# Mutations in a minibinder against an IPExxxVDY family protein

The target is an IPExxxVDY family protein from Weeksellaceae.

Target sequence: MKTQKILLDIDDEDEEITLGLVRLVKEIPAHELFFHLNSLNTFNFARISDFVYRGHYYDHHFPRFETFHCDSKICIHMIANKSCGYEQKRVPDELFTGEQESRFLLSNSPDVDYIIKTSEPFSDFSLILHPENLMFKIQDFRLSPFEELYQTIQYYE

Starting binder sequence: SILYEFDYDNLTEEEYQYLVANKDEYMRRLQELIAQGEDDSDEGQILYKALFFAQFYEAEQARNN

Folding the sequences together gives this model.
């Protein structure tokens, strides 16, 4: 009986991806954060199309920033953890729906300001230079393929 | 200041060029505000925004060359 569970656990761990979790020391606008990041690094983040999470009643929009890290040949995305807007698709037919107009991508970590997603495994987020007075050390976060966010973020264009 | 009149969601090529042409002055002023601890003021915040879009435009031009 334990043999099948052990095999499944091994497969799950092999498929995990690692995200970078960015927490700001204080609340600052995106243009201030990215000005500093772009000034310190050899790459430049630019705003691209929002990451869209499709809920039942709402489509939620998350600001998304992209750069290319030439030395490692990796595309880097920084995606806001809190939605900046929504488009309503259905009027709720009940008073309590369970889906809200605003959303966090990592619902259990509302203190995270940005999620870093890379095109290839990126084992050393210290390659992203940042001022210590604005950002805490970027936290490695392993995302299981069984989490709802995994399918959305891993295969998002 | 003209910086408050720009629509940063829809900057024209000429507006981008204006930001880049004035980049050094904006940087110098912003660094003064940072040293005074006043970069969270309206002036500091619009300078951050102007410089971010100037950096973006310059990076795009370099990539296309």
């Amino acid at each position: 009986m334990k043999t099948q569970k052990i095999l499944l656990d091994i497969d799950d761990e092999d498929e995990e991806i690692t995200l970078g979790l960015v927490r700001l020391v204080k609340e600052i606008p995106a243009h201030e954060l990215f000005f500093h990041l772009n000034s310190l690094n050899t790459f430049n983040f630019a705003r691209i199309s929002d990451f869209v999470y499709r809920g039942h009643y709402y489509d939620h929009h998350f600001p998304r920033f992209e750069t290319f890290h030439c030395d490692s040949k990796i595309c880097i995305h920084m995606i806001a953890n809190k939605s900046c807007g929504y488009e309503q698709k259905r009027v709720p037919d009940e008073l309590f729906t369970g889906e809200q107009e605003s959303r966090f991508l990592l619902s259990n970590s509302p203190d995270v300001d940005y999620i870093i997603k890379t095109s290839e495994p990126f084992s050393d987020f210290s390659l992203i230079l940042h001022p210590e007075n604005l950002m805490f050390k970027i936290q490695d976060f392993r995302l299981s393929p069984f989490e709802e966010l995994y399918q959305t973020i891993q295969y998002y264009e | 200041s003209i910086l408050y009149e720009f629509d940063y969601d829809n900057l024209t090529e000429e507006e981008y060029q204006y930001l880049v042409a004035n980049k050094d002055e904006y940087m110098r002023r912003l660094q003064e505000l940072i040293a005074q601890g006043e970069d969270d003021s309206d002036e500091g915040q619009i300078l951050y925004k102007a410089l971010f879009f100037a950096q973006f435009y310059e990076a795009e031009q370099a990539r296309n060359n």

All structures and effects on binding described here come from computation, and none from experiment.

## Step 1: Phe52 to Leu

Mutating binder Phe52 to Leu is predicted to be harmful. From helix 2, the Phe52 ring rests against target His31 and Phe34, whereas the Leu variant cannot be placed reliably on the target. A smaller, aliphatic side chain probably covers these aromatic residues less well. The starting sequence remains the working design.

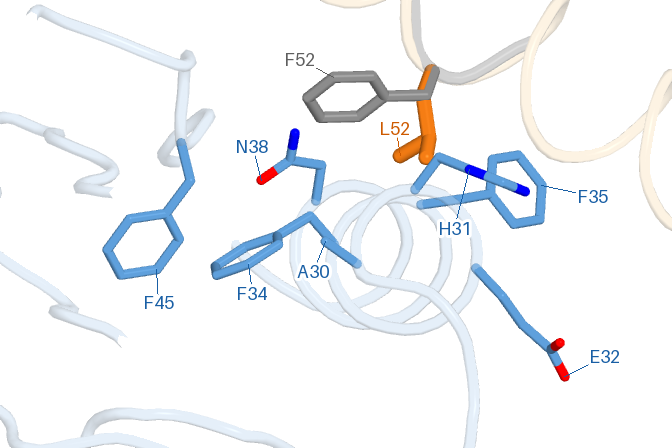
Phe52 to Leu, overlaid on the earlier pose, with the old side chain in gray, the new one in orange and target residues, including His31, Phe34 and Phe35, in blue. The close-ups each come from a single predicted structure, whose polar contacts are dashed; a bond that most other predictions lack is treated as absent in the text.

## Step 2: Phe6 to Leu and Phe53 to Tyr

With binder Phe6 mutated to Leu and Phe53 to Tyr, predicted affinity rises sharply. Neither loop position 6 nor position 53 in helix 2 touches the target consistently, before or after. Elsewhere, binder Gln55 gains a hydrogen bond to the backbone of target Phe35, which suggests an indirect effect on how helix 2 sits. The mutations cannot be credited separately, and both enter the working design.

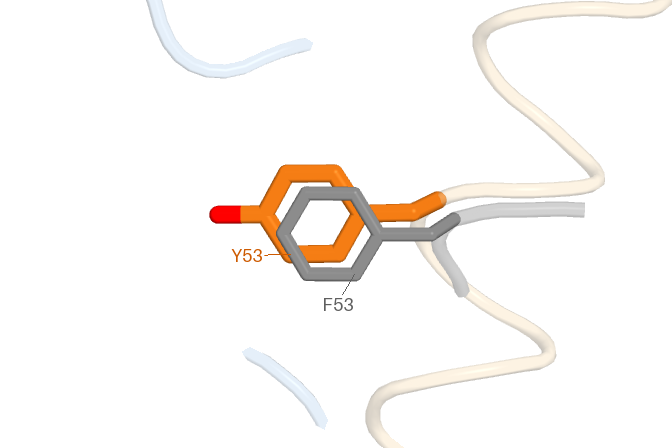
Phe53 to Tyr, with no target residue near enough to be drawn.

## Step 3: Leu30 to Met and Ala59 to Ile

Together, binder Leu30 to Met and Ala59 to Ile are predicted to destabilize the complex greatly. Leu30 in helix 1 lies against target Phe35, and Ala59 in helix 2 against target Asn44. The variant has no dependable binding geometry. Either the longer Met or the bulkier Ile could upset a close fit, and neither is kept.

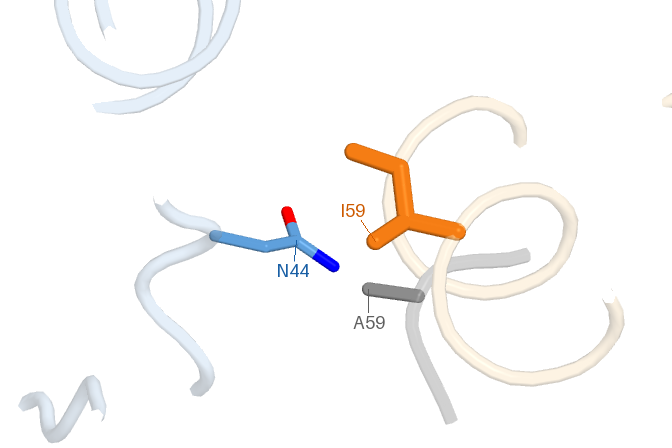
Ala59 to Ile beside target Asn44.

## Step 4: Asp9 to Arg and Leu51 to Phe

The modelled interface deteriorates severely when binder Asp9 is mutated to Arg and Leu51 to Phe. Asp9 is a loop residue without lasting target contacts, while Leu51 in helix 2 meets target Phe35. Crowding around Phe35 is plausible, but the variant's placement is uncertain and the charge reversal may also matter. The working design is unchanged.

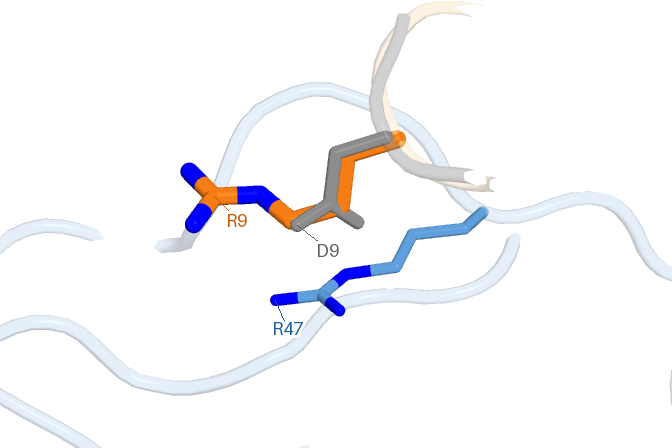
Asp9 to Arg, overlaid on the earlier pose, with target Arg47.

## Step 5: Gln45 to His

Binder Gln45 to His is predicted to be very harmful. In the working design, this helix 2 residue touches target Pro29 and hydrogen-bonds to target His31 and Glu32, with its backbone also bonding to His31. No trustworthy complex emerges with His. Although polar, a rigid imidazole probably cannot match the reach and bonding geometry of the flexible glutamine, so Gln45 stays.

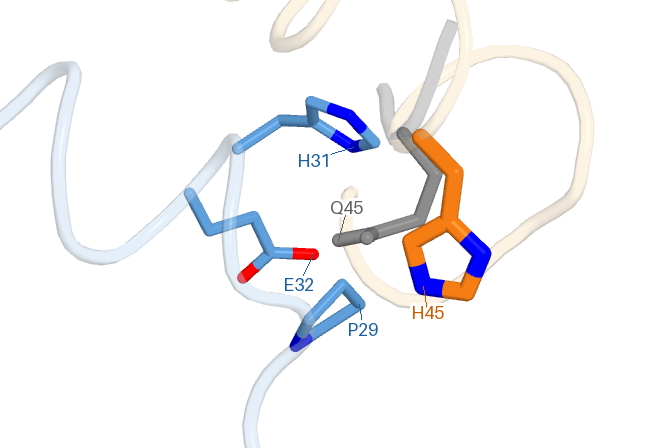
Gln45 to His among target Pro29, His31 and Glu32.

## Step 6: Gln55 to Glu

Predicted affinity falls steeply on mutating binder Gln55 to Glu. Gln55, in helix 2, lies against target Phe35 and Asn38 and forms hydrogen bonds with Asn38, Ser39 and the Phe35 backbone. The Glu variant has no well-defined position on the target and is set aside. Glu keeps the shape but adds a charge and lacks the amide's hydrogen-bond donor, so shape alone appears insufficient here.

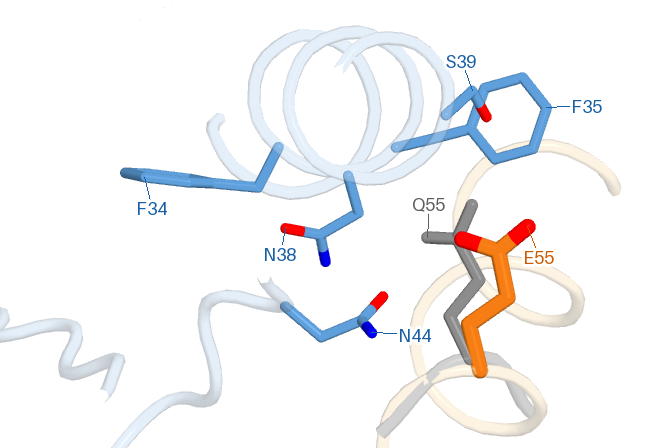
Gln55 to Glu, overlaid on the earlier pose, near target Phe35, Asn38 and Ser39.

## Step 7: Gln55 to His

Mutating binder Gln55 to His is predicted to destabilize the complex strongly. His gives up the contacts with target Phe35, Asn38 and Ser39, instead touching target Asn44 and hydrogen-bonding to its backbone. Binder Gln45 also loses its hydrogen bond to target His31. The new interaction apparently cannot compensate for the original network, and the mutation is dropped.

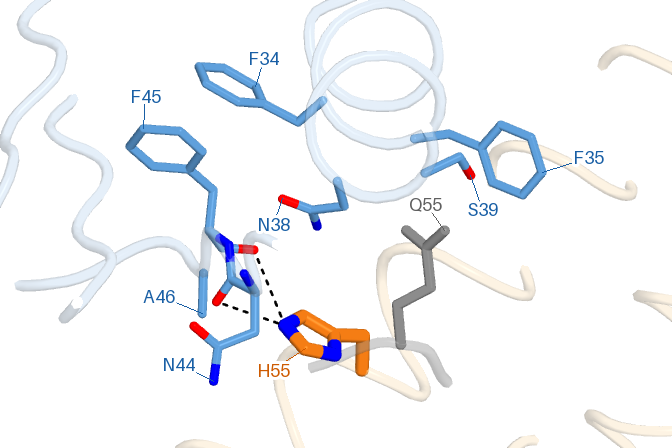
Gln55 to His with target residues including Phe35, Asn38, Ser39 and Asn44.

## Step 8: Asp9 to Lys and Lys49 to Ser

The binder mutations Asp9 to Lys and Lys49 to Ser are predicted to be highly harmful as a pair. Lys49 in helix 2 leans on target His31, whereas Asp9 has no regular partner on the target. The variant's contacts cannot be assigned with confidence. Ser may be too short to reach His31, though the charge reversal in the loop could contribute. Neither mutation is retained.

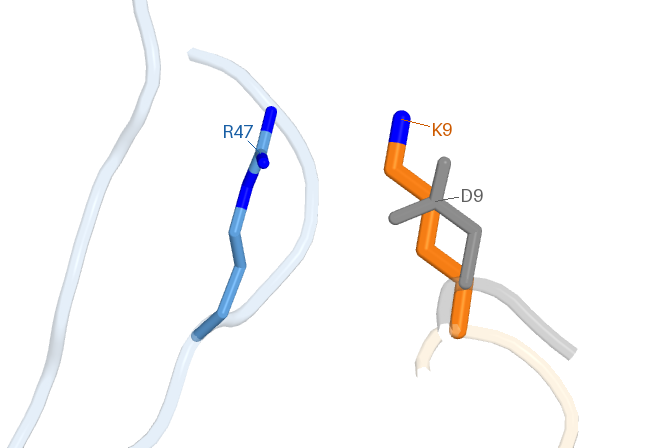
Asp9 to Lys with target Arg47.

## Step 9: Gln55 to Ser

With binder Gln55 mutated to Ser, the modelled interface deteriorates greatly. No convincing bound arrangement is found. Ser can form hydrogen bonds, but it is probably too short to span target Phe35, Asn38 and Ser39. Together with the Glu and His variants, this suggests that the site needs both the length and the neutral amide of Gln, which is kept.

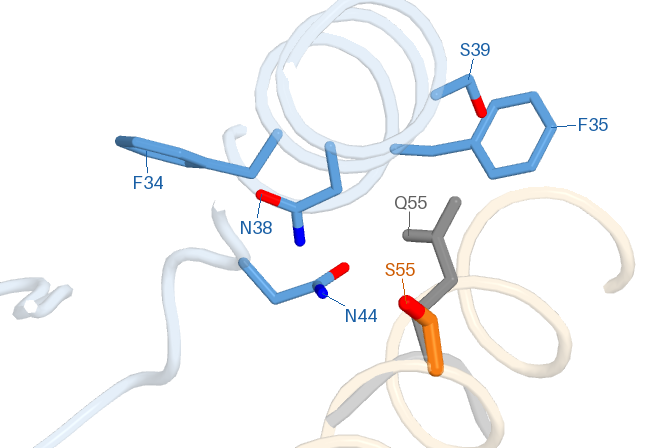
Gln55 to Ser, overlaid on the earlier pose, near target Phe35, Asn38 and Ser39.

## Step 10: Asp39 to Ser

Binder Asp39 to Ser brings a large fall in predicted affinity. This loop Asp sits near the similarly charged target Glu32, so removing its charge might seem attractive. However, Ser makes no persistent target contact, binder Leu30 loses touch with target Phe35, and binder Gln45 loses its hydrogen bond to target His31. Asp39 may hold the loop in a shape that positions the helices, and it stays.

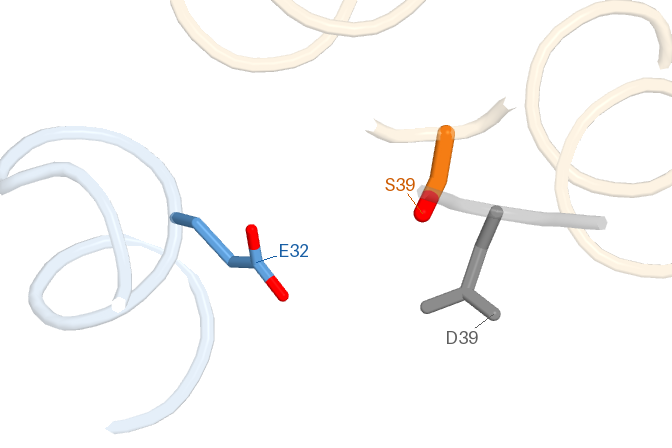
Asp39 to Ser near target Glu32.

## Step 11: Lys49 to Ser and Leu51 to Val

Mutating binder Lys49 to Ser and Leu51 to Val is predicted to destabilize the complex severely. The original side chains reach target His31 and Phe35, respectively, and the variant has no reliable bound position. Both replacements are shorter, so lost packing is a reasonable explanation, although the share of each is unknown. The pair is discarded.

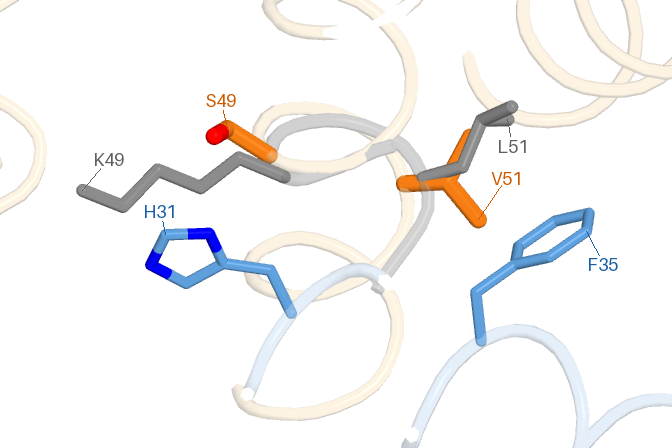
Lys49 to Ser and Leu51 to Val with target His31 and Phe35.

## Step 12: Gln45 to Met and Lys49 to Asn

Predicted affinity falls sharply with binder Gln45 mutated to Met and Lys49 to Asn. Both original residues engage target His31, and how the variant would sit is unclear. Met cannot reproduce the amide's hydrogen bonds to target His31 and Glu32, while Asn lacks the long aliphatic stem of Lys. Either loss could be responsible, and the working design keeps both original residues.

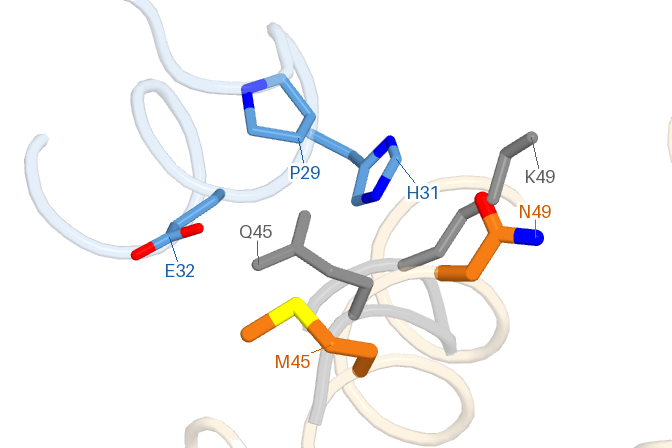
Gln45 to Met and Lys49 to Asn beside target Pro29, His31 and Glu32.

## Step 13: Ala59 to Ile

On its own, binder Ala59 to Ile is predicted to be very harmful. Ile touches target Asn44 just as Ala does, so the contacts do not explain the result. A bulky, β-branched residue may suit the available space or the helix less well. This mutation could by itself account for the outcome of step 3, leaving the effect of Leu30 to Met unresolved. Ala59 is retained.

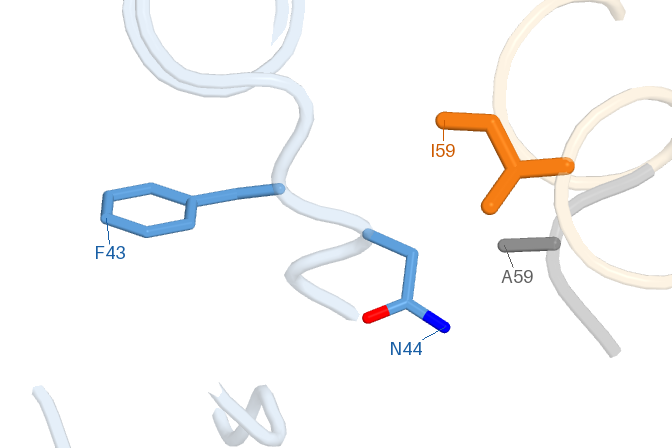
Ala59 to Ile next to target Phe43 and Asn44.

## Step 14: Ala54 to Val

Binder Ala54 to Val is predicted to be helpful. Neither residue at this helix 2 position makes sustained contact with the target, so direct interactions offer no explanation. The larger hydrophobic side chain might improve packing within the binder, next to Gln55. Val54 joins the working design.

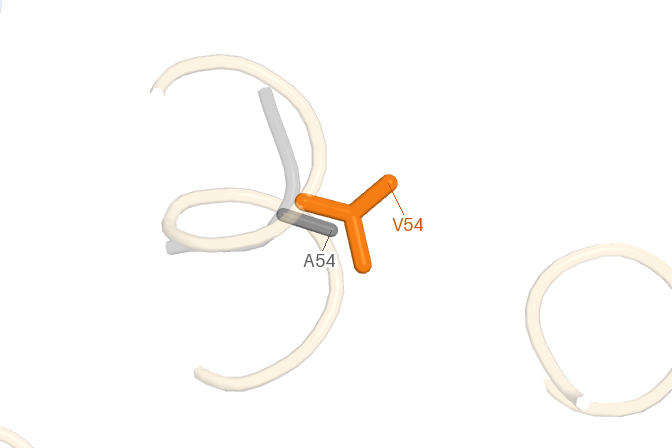
Ala54 to Val, with no target residue within drawing range.

## Step 15: Phe56 to Met

The modelled interface improves when binder Phe56 is mutated to Met. Both side chains extend from helix 2 to target Ala46, so no new partner accounts for the gain. Flexible Met may adapt to this target loop more easily than a rigid ring while remaining hydrophobic. Met56 is carried forward.

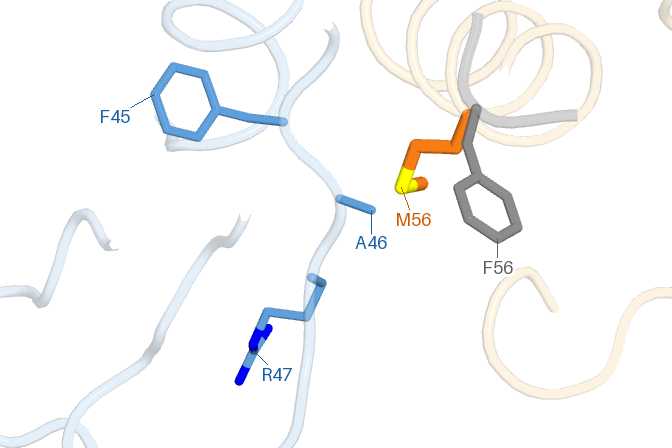
Phe56 to Met beside target Phe45, Ala46 and Arg47.

## Step 16: Leu51 to Phe

Binder Leu51 to Phe is predicted to destabilize the complex greatly. The new ring still meets target Phe35, but the neighbouring binder Phe52 loses the contact it has with Phe35 in the working design. The larger residue may displace its neighbour, consistent with the crowding proposed in step 4. Leu51 remains.

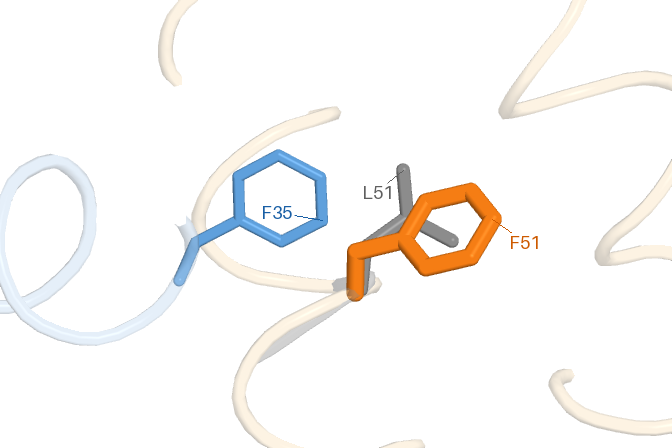
Leu51 to Phe against target Phe35.

## Step 17: Tyr48 to Asn

On mutating binder Tyr48 to Asn, predicted affinity falls steeply. Tyr48 in helix 2 lies across target Glu32, Phe35 and His36 and hydrogen-bonds to His36. The Asn variant cannot be positioned with any certainty and is not kept. Its short side chain probably supplies neither the broad packing surface nor the reach to His36.

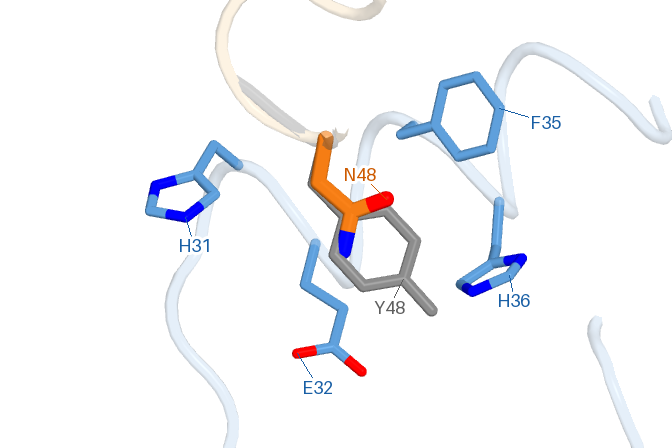
Tyr48 to Asn, overlaid on the earlier pose, with target His31, Glu32, Phe35 and His36.

## Step 18: Tyr48 to Trp

The modelled interface deteriorates severely with binder Tyr48 mutated to Trp. Trp still covers target Glu32, Phe35 and His36, but the hydrogen bond to His36 is gone. Binder Gln45 loses its hydrogen bonds to target His31 and Glu32, and binder Leu30 leaves Phe35, although binder Phe52 gains contact with target Ala46. The larger ring seems to shift the binder, suggesting that aromatic character alone is not enough. Tyr48 stays.

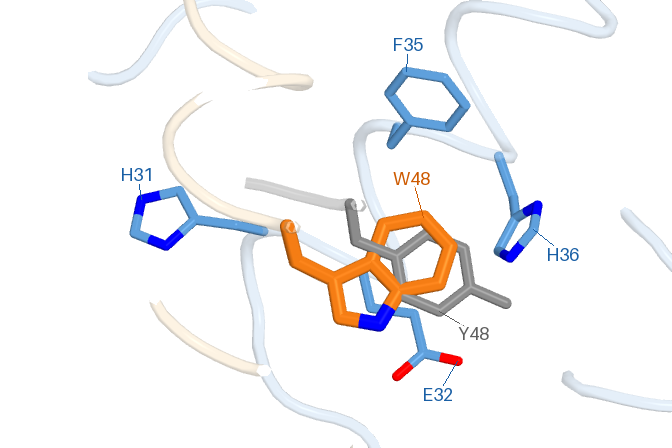
Tyr48 to Trp among target His31, Glu32, Phe35 and His36.

## Step 19: Leu30 to His and Lys49 to Arg

Combining binder Leu30 to His with Lys49 to Arg is predicted to be highly harmful. The original residues contact target Phe35 and His31, respectively, and the variant yields no dependable complex. His brings polarity to a hydrophobic contact, while Arg preserves the charge with a bulkier tip. Their effects cannot be separated, and neither is adopted.

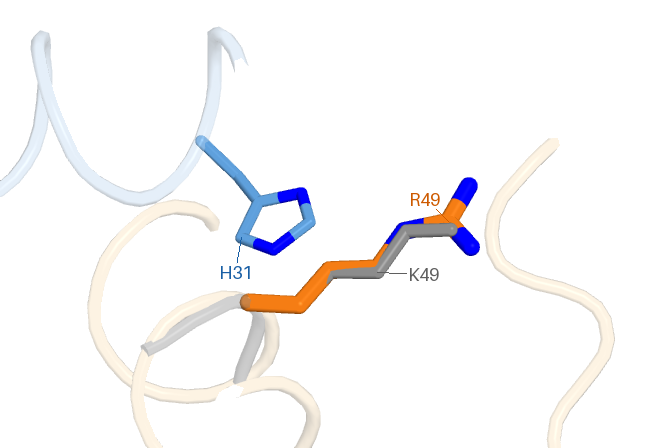
Lys49 to Arg, overlaid on the earlier pose, beside target His31.

## The final design and what the predictions favor

The highest-ranked design in the series is: SILYELDYDNLTEEEYQYLVANKDEYMRRLQELIAQGEDDSDEGQILYKALFYVQMYEAEQARNN

It carries Phe6 to Leu, Phe53 to Tyr, Ala54 to Val and Phe56 to Met. Its predicted affinity is far above that of the starting binder, and its interface is modelled with confidence.

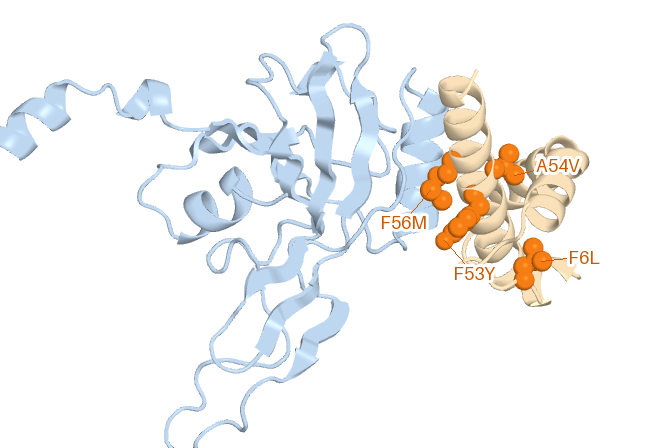
The whole final complex, with the target in pale blue, the binder in pale orange and the side chains that differ from the start as orange spheres.

The predictions favor a binder that surrounds target Phe35 with closely fitted hydrophobic side chains, here Met27, Leu30, Tyr48, Leu51 and Phe52. Among the residues compared, binder position 48 prefers Tyr, which combines a ring with a hydrogen bond to target His36. Position 51 prefers the moderate bulk of Leu, and position 52 prefers Phe, which reaches target His31, Phe34, Phe35 and Phe65.

Neutral amides flank this cluster in the favored models, with binder Gln45 bonding to target His31 and Glu32, and binder Gln55 to target Asn38, Ser39 and the Phe35 backbone. Toward the edges, the predictions favor flexible Met at binder position 56, small Ala at 59 and Asp at 39, despite its like-charged neighbour. Lys49 against target His31 also seems worth keeping, although it is only ever mutated alongside another residue.

The predictions argue against replacing either glutamine, enlarging binder positions 48, 51 or 59, or removing the rings at 48 and 52. The predicted gains come instead from modest changes at the rim of the interface or outside it, which leave the central packing and hydrogen bonds intact.